Substitutions in a nanobody against a RidA family protein

The target, a RidA family protein from Alphaproteobacteria: MPDDERVKALFTEWGFSDAVVTGDTVYLSGVVAALRPGETDLKLAYTRAMDRLGIILGRAGVTWDDVVEMTTYHTDIPGQMPTFKEVKHLYVKAPFPAWTAIGITRLVPDNGITEIKLVAKLPKKKDGSGTP

The starting nanobody: EVQLVESGGGQVETGGSLRLSCQASGSTSKILLMAWFRQRPGKEREFVATIVFEDDSTTYGSSVKGRFTISRDNAKSTVYLQMNSLKPEDTAVYYCYALIKGSDSWGQGTQVTVSS

This is the structural model for those sequences.
Amino acid sequence: MPDDERVKALFTEWGFSDAVVTGDTVYLSGVVAALRPGETDLKLAYTRAMDRLGIILGRAGVTWDDVVEMTTYHTDIPGQMPTFKEVKHLYVKAPFPAWTAIGITRLVPDNGITEIKLVAKLPKKKDGSGTP
Amino acid sequence: EVQLVESGGGQVETGGSLRLSCQASGSTSKILLMAWFRQRPGKEREFVATIVFEDDSTTYGSSVKGRFTISRDNAKSTVYLQMNSLKPEDTAVYYCYALIKGSDSWGQGTQVTVSS
């Protein structure tokens, strides 16, 4: 269980945490981008998922700049990847995280198009011996 | 887009208090959370406090918990950091951060100096 207040609010009713902080590392649970009924614009689903991930990062005391690894699971890479990359670029900036993207048959929600898994690092303080 | 302007920095003696403000302008209805980070001389940027706009829940860095309080004024799109019991180790540039639907934004920073 997390030891500090920034992660206590991330518990969910489903028996998993939105994020777990251990040492200097923040492990986020995957967030599923999903289309709402009647929705065809993938950008909307991706933006909601990325915004949710941003909130989880912020509660853990990190930002998108602190993400070191991203894994994405897509139900239709040829149909989805161009839009996913466009939306991702709004949040994920250089220097870029390590990124793995793979195709899968389906996600737990039937309307899920991509699940996004992040790992972030809290910035480490420099050793006090080397002041400017 | 959202622009952030910090204010309220300055010099204060150990044990003193300061209140920082971060005023947001632009597409402020799209803000999801705001936060304070700081960068001490020669150190990496570190987390200070976050407030999530949907439920006003707050999170604090361990080095400031119990001494600092984050709050906001919905009418003014402004977030505050009340800093009490200040120590020389709190000397830093303090940056406001906002997560907005579809992006994020940083302020330019305000200097806080805590003298012995």

The site centers on a target helix bearing D51, G54, I55, G58 and R59, with target G61, T63 and Y91 nearby. The nanobody's CDR loops cover the helix, while its framework aromatics meet the adjoining loop. Numbering is sequential along each chain, and residues belong to the nanobody unless assigned to the target. All structures and outcomes come from computational prediction, with nothing measured in a lab. Each mutant is compared with the parent sequence, the best design up to that point.

Problem: What does G102Q do in CDR3?

Solution: It is predicted to diminish binding and is dropped. The glycine backbone hydrogen-bonds to target D51 and Y91, whereas glutamine rests against target L90 and Y91. The new packing apparently fails to repay the lost bonds.

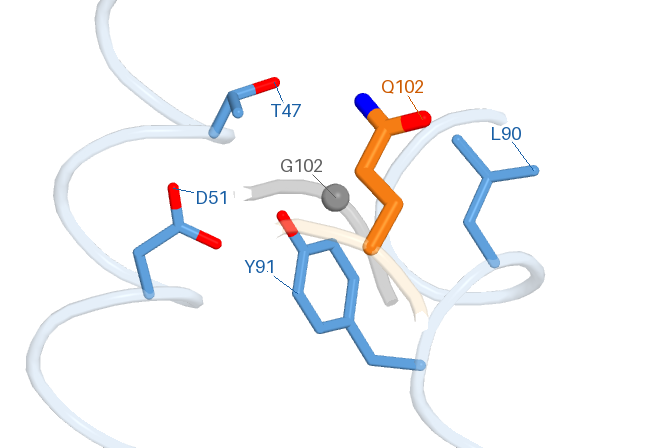
G102Q, with the old residue in gray, the new one in orange, and target T47, D51, L90 and Y91 in blue. Only one of the repeated predictions is pictured each time, with dashes for its possible hydrogen bonds; the text goes by what most predictions agree on, which may be fewer bonds.

Problem: How does V52E + L99H, in CDR2 and CDR3, fare?

Solution: It is computed to be highly unfavorable, so the parent sequence stays. V52 lies against target I55 and R59, and L99 against target G54 and I55. The mutant cannot be placed reliably. Polar side chains may suit this largely nonpolar patch poorly, though neither substitution can be blamed alone.

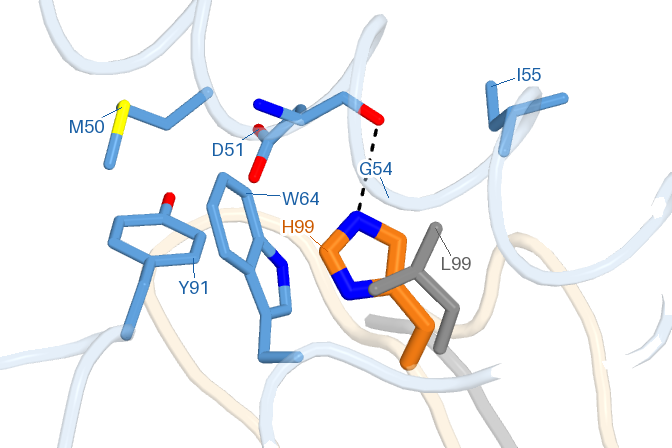
L99H among target D51, G54, I55, W64 and Y91.

Problem: What follows from D104N in CDR3?

Solution: It is predicted to boost binding and enters the parent sequence. Aspartate grazes target W64, and asparagine grazes target W64 and Y91. Such faint contacts explain little, but a neutral amide may be easier than a charge to accommodate beside aromatic rings.

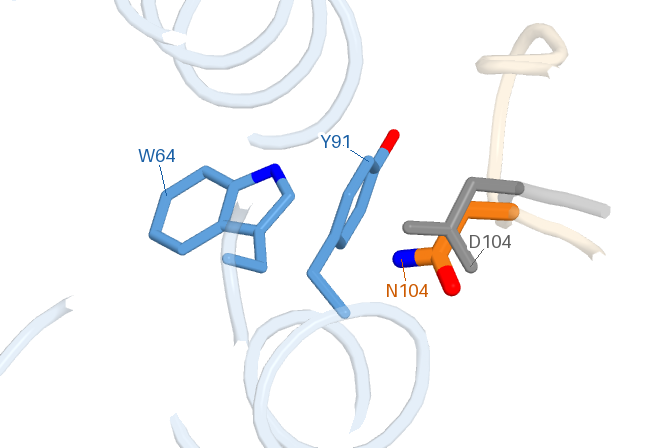
D104N beside target W64 and Y91.

Problem: Does T59S in CDR2 matter?

Solution: It is computed to be roughly neutral and is not kept. Either residue hydrogen-bonds to the backbone of target R59, suggesting that threonine's extra methyl group adds little.

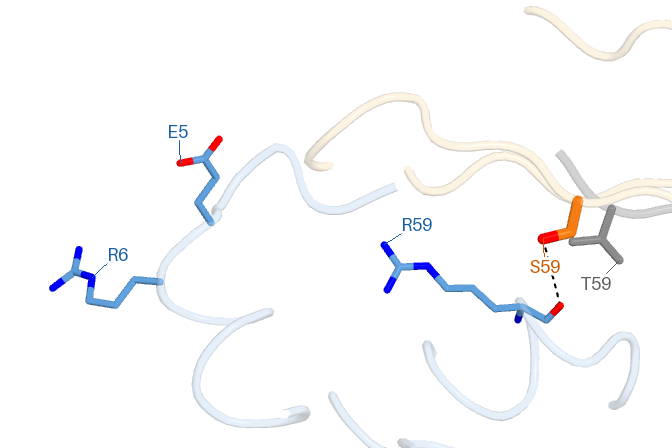
T59S with target E5, R6 and R59.

Problem: What happens with V52M + G102I, in CDR2 and CDR3?

Solution: The pair is predicted to destabilize the complex greatly and is discarded. In the parent sequence, V52 meets target I55 and R59, and the G102 backbone bonds to target D51 and Y91. Larger side chains might crowd these spots, but the mutant has no trustworthy pose to confirm it.

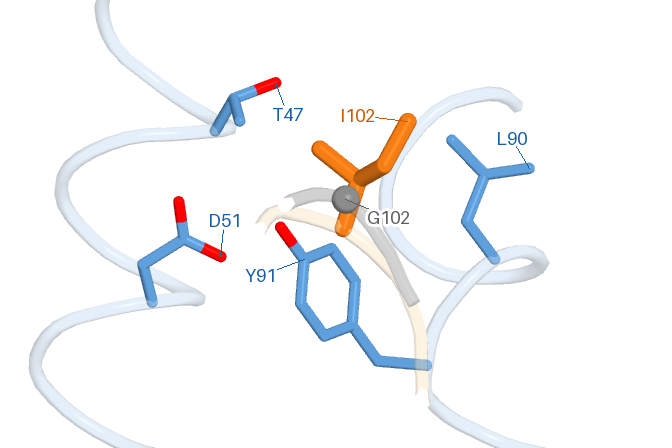
G102I laid onto the parent sequence's pose, with target T47, D51, L90 and Y91.

Problem: What about L33I + L99R, in CDR1 and CDR3?

Solution: This mutant is predicted to diminish binding sharply and is dropped. Both leucines contact target I55, and L99 also covers target G54. The new arrangement is uncertain. Burying arginine's charge could be costly, and isoleucine's different branching may contribute.

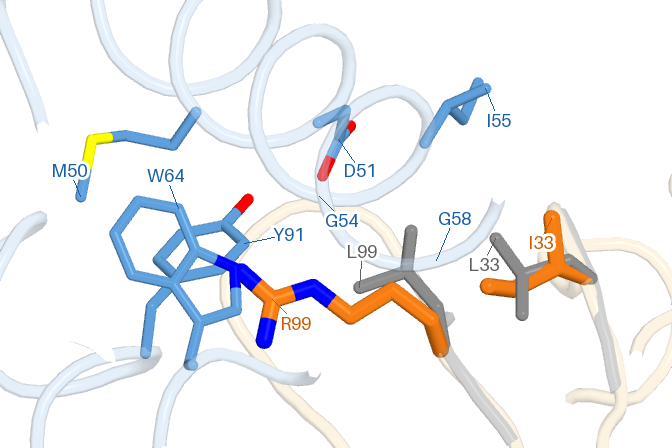
L33I + L99R laid onto the parent sequence's pose, with target D51, G54, I55 and G58.

Problem: How does T50I + G102A, in CDR2 and CDR3, compare?

Solution: It is computed to be strongly unfavorable and is set aside. T50 sits against target G58 and hydrogen-bonds to its backbone, while the G102 backbone bonds to target D51 and Y91. Isoleucine lacks a hydroxyl and alanine restricts the backbone, but without a dependable pose these remain possible causes only.

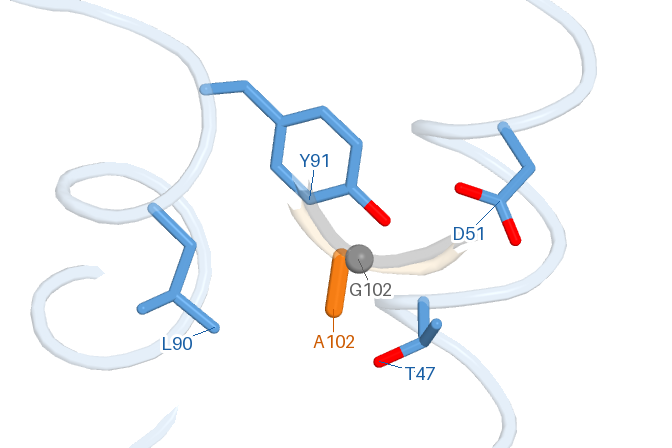
G102A near target T47, D51, L90 and Y91.

Problem: What does D55M + S57T do in CDR2?

Solution: It is predicted to destabilize the complex and is not kept. D55 forms a salt bridge with target R59, which S57 also brushes, and neither replacement holds a lasting contact. T50 also loses its packing against target G58, although E44 gains contacts with target K125 and K126. The missing charge pair is a plausible cause.

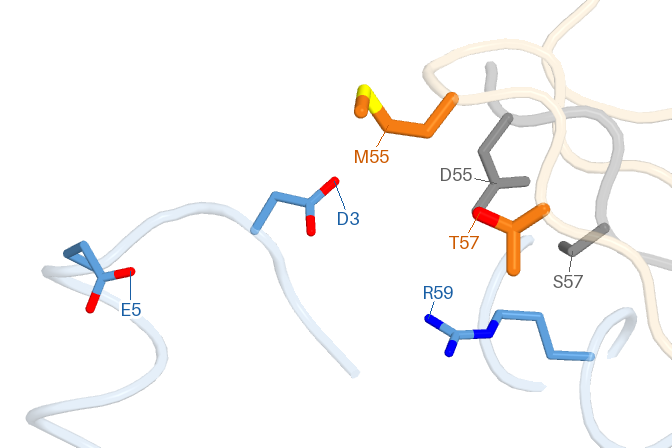
D55M + S57T with target D3, E5 and R59.

Problem: What is the effect of K30D + G102S, in CDR1 and CDR3?

Solution: The effect is computed to be unfavorable, and the parent sequence stands. Position 30 has no lasting target contact in either form. Serine trades glycine's backbone bonds to target D51 and Y91 for packing against target L90. That trade may outweigh a new bond from E44 to the backbone of target K125.

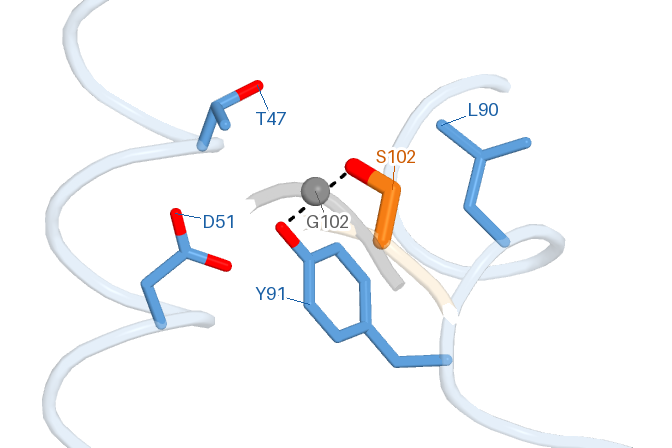
G102S alongside target T47, D51, L90 and Y91.

Problem: How does K101T + S103G in CDR3 fare?

Solution: It is predicted to stabilize the complex, and both substitutions are carried forward. Lysine only leans on target D51, while threonine also hydrogen-bonds to it, a natural pairing of hydroxyl and carboxylate. Position 103 skims target L90 and Y91 before and after, and L33 loses contact with target I55. The new bond may help, but this mutant cannot separate the substitutions.

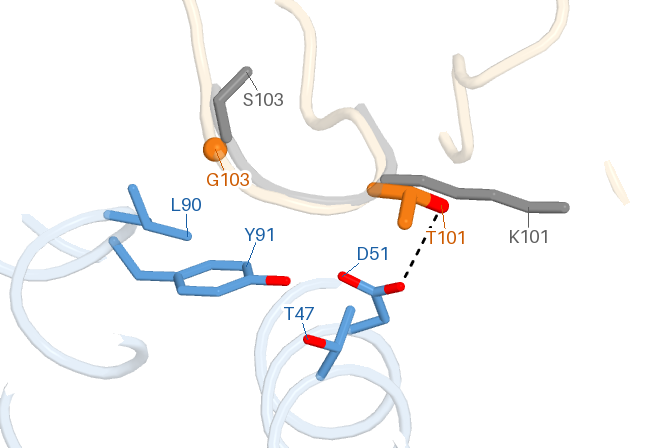
K101T + S103G with target T47, D51, L90 and Y91.

Problem: What happens when T101K restores the CDR3 lysine?

Solution: The reversal is predicted to diminish binding, so T101 stays. Packing against target D51 survives but the hydrogen bond goes, and a new salt bridge from E46 to target K125 does not compensate. Since G103 is unchanged, this isolates a benefit from threonine, probably through its hydroxyl.

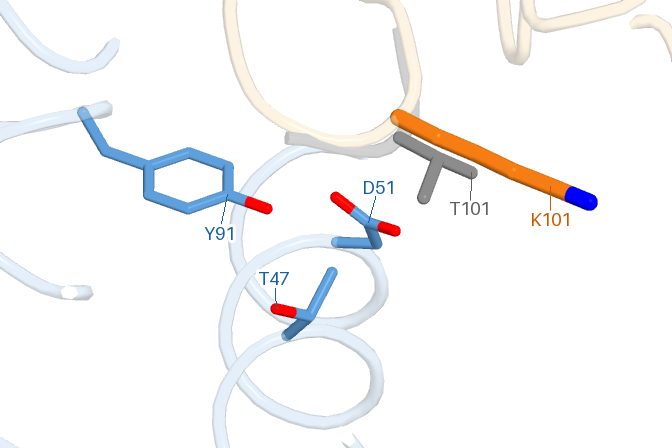
T101K beside target T47, D51 and Y91.

Problem: What comes of L33A + G102M, in CDR1 and CDR3?

Solution: It is computed to be unfavorable and is dropped. L33 now rests on target G58, a contact alanine loses. Methionine keeps the backbone bond to target Y91 and adds packing against target L90. Elsewhere, W106 loses a hydrogen bond to target D65, and E54 no longer sits near the like charge of target D4. The lost L33 and W106 contacts may outweigh the gains.

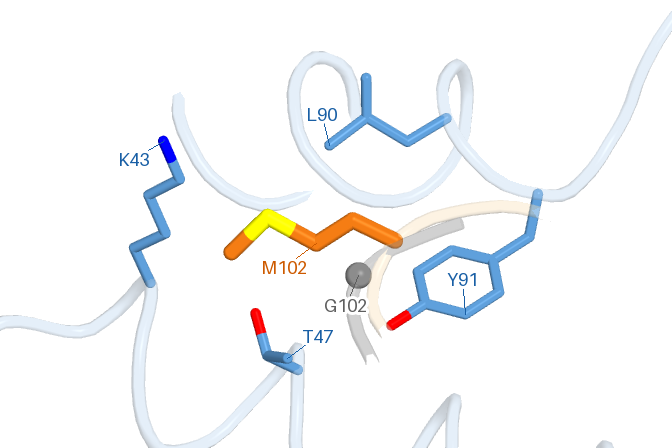
G102M with target K43, T47, L90 and Y91.

Problem: What about F53W + I100V, in CDR2 and CDR3?

Solution: The pair is predicted to boost binding and joins the parent sequence. Neither aromatic at position 53 steadily engages the target, and either residue at 100 only brushes target D51 and Y91. A possible repulsion between E54 and target D4 disappears, but the substituted residues' own contacts do not explain the gain.

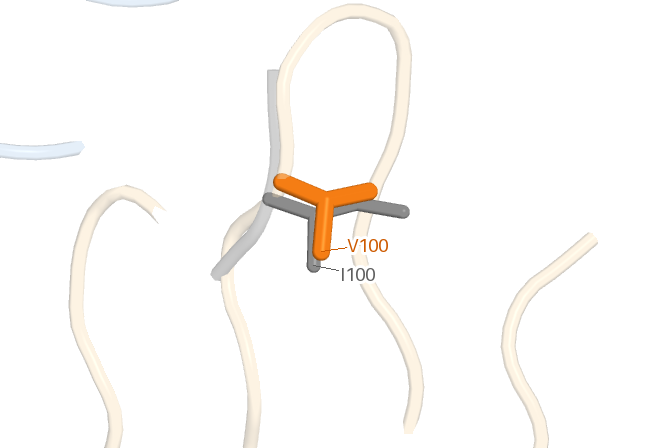
I100V, with no target residue close enough to be drawn.

Problem: What does Y97N do at the base of CDR3?

Solution: It is predicted to destabilize the complex, so tyrosine remains. The ring lies against target T63, which asparagine hardly reaches. The smaller side chain probably leaves that surface poorly covered.

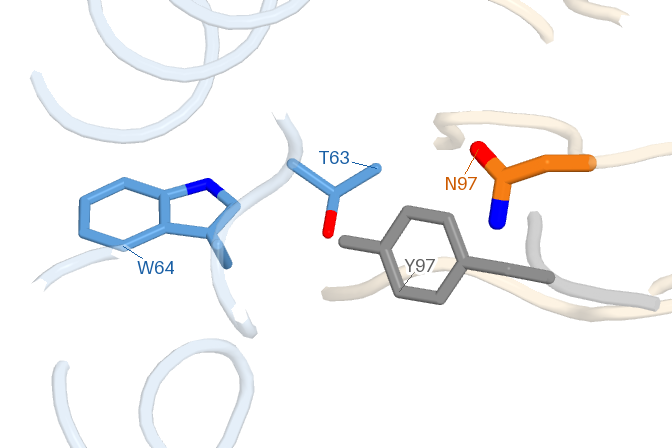
Y97N near target T63 and W64.

Problem: How does V100Y + G102K in CDR3 compare?

Solution: Predicted binding is about the same, and the parent sequence is retained. Position 100 stays in marginal contact with target D51 and Y91. Lysine preserves the backbone bond to target Y91 and lies along target T47 and L90. A side chain at 102 thus seems tolerable in this setting, where that bond survives.

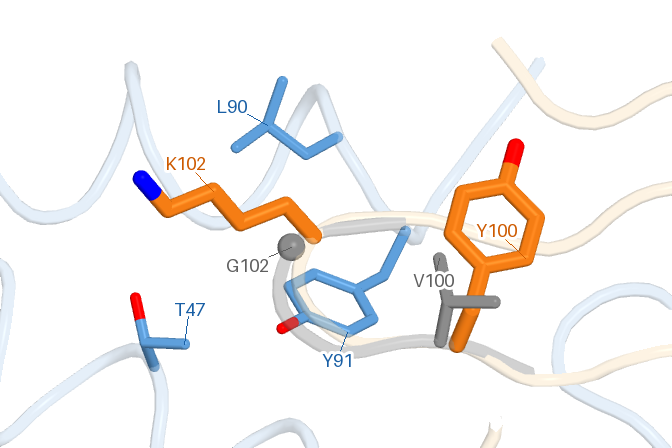
V100Y + G102K with target T47, L90 and Y91.

Problem: What follows from T101R + G103S in CDR3?

Solution: It is computed to be very unfavorable and is discarded. Arginine contacts target T47 and D51 but lacks threonine's hydrogen bond. Position 103 keeps a light touch on target L90 while losing that on target Y91, and framework R45 loses a salt bridge to target D66. As with lysine, a positive charge at 101 appears a poor replacement for a well-placed hydroxyl, though G103S may share the cost.

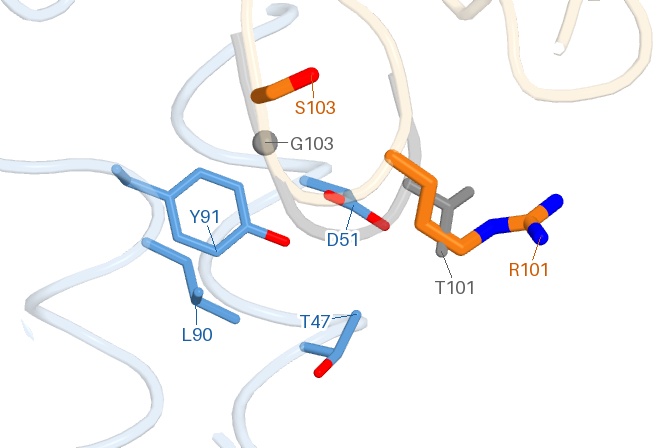
T101R + G103S beside target T47, D51, L90 and Y91.

Problem: What is the effect of Y97M in CDR3?

Solution: It is predicted to diminish binding greatly and is not kept. Methionine, like asparagine, reduces the packing against target T63 to a glancing contact. This suggests that the ring's shape matters beyond hydrophobicity, although the contacts do not explain why methionine costs more.

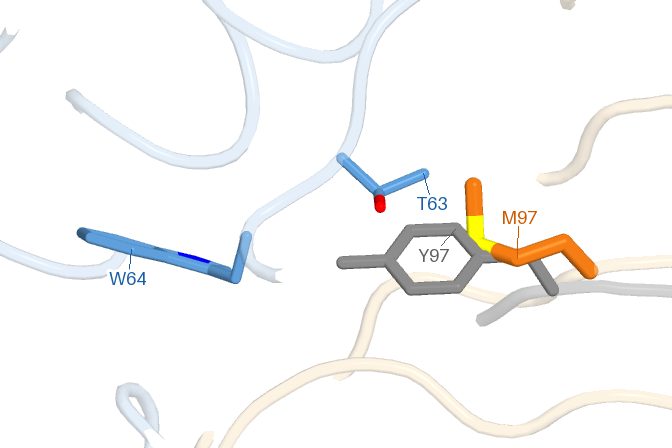
Y97M near target T63 and W64.

Problem: How does L33S + T50V, in CDR1 and CDR2, fare?

Solution: It is predicted to destabilize the complex and is dropped. L33 and T50 both cover target G58. Serine makes no lasting contact, valine only skims target G58 and R59, and E54 again approaches the like charge of target D4. Looser packing over the helix is a likely contributor.

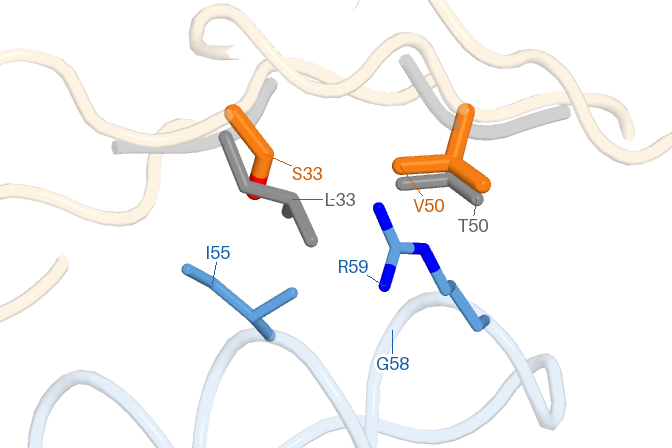
L33S + T50V with target I55, G58 and R59.

The best design overall carries F53W + I100V + K101T + S103G + D104N. It is computed to be far more favorable than the start, with a confidently predicted interface.

Its sequence: EVQLVESGGGQVETGGSLRLSCQASGSTSKILLMAWFRQRPGKEREFVATIVWEDDSTTYGSSVKGRFTISRDNAKSTVYLQMNSLKPEDTAVYYCYALVTGGNSWGQGTQVTVSS

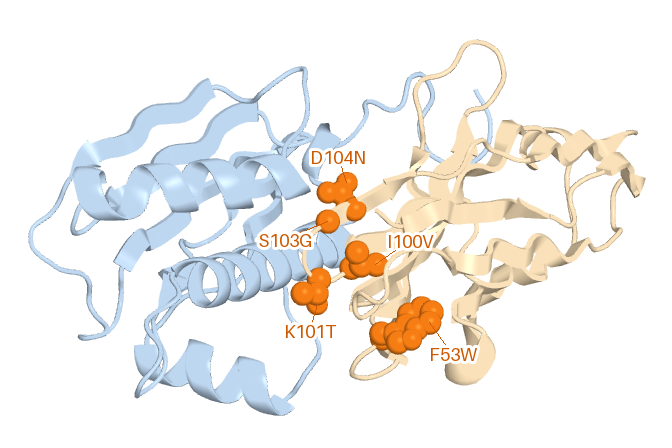
The whole final complex, with the target in pale blue, the nanobody in pale orange, and side chains that differ from the start as orange spheres.

The predictions favor nonpolar cover for the target helix: L32, V52 and L99 around target I55, and L33 with T50 over target G58. Glycines in a helix expose flat patches that such side chains can approach closely. The adjoining loop, at target G61 and T63, is met by the aromatics F37, F47, Y97 and W106, of which Y97 is directly supported by single substitutions.

Around this core, the predictions favor short polar residues: T101 bonding to target D51, a neutral N104 that in the final model bonds to the backbone of target Y91, and D55 with S57 engaging target R59. Position 102 appears best served by a backbone that can bond to target Y91, with glycine the safest choice and lysine tolerated alongside V100Y. W53 and V100 help as a pair for unclear reasons.

The changes to avoid, by these predictions, are removing the ring at 97, placing long basic residues at 101 and disturbing the backbone bonding at 102. Evidence from paired substitutions also argues against polar or charged residues at 99, longer ones at 52, small ones at 33, and losing the threonine at 50 or the acid at 55.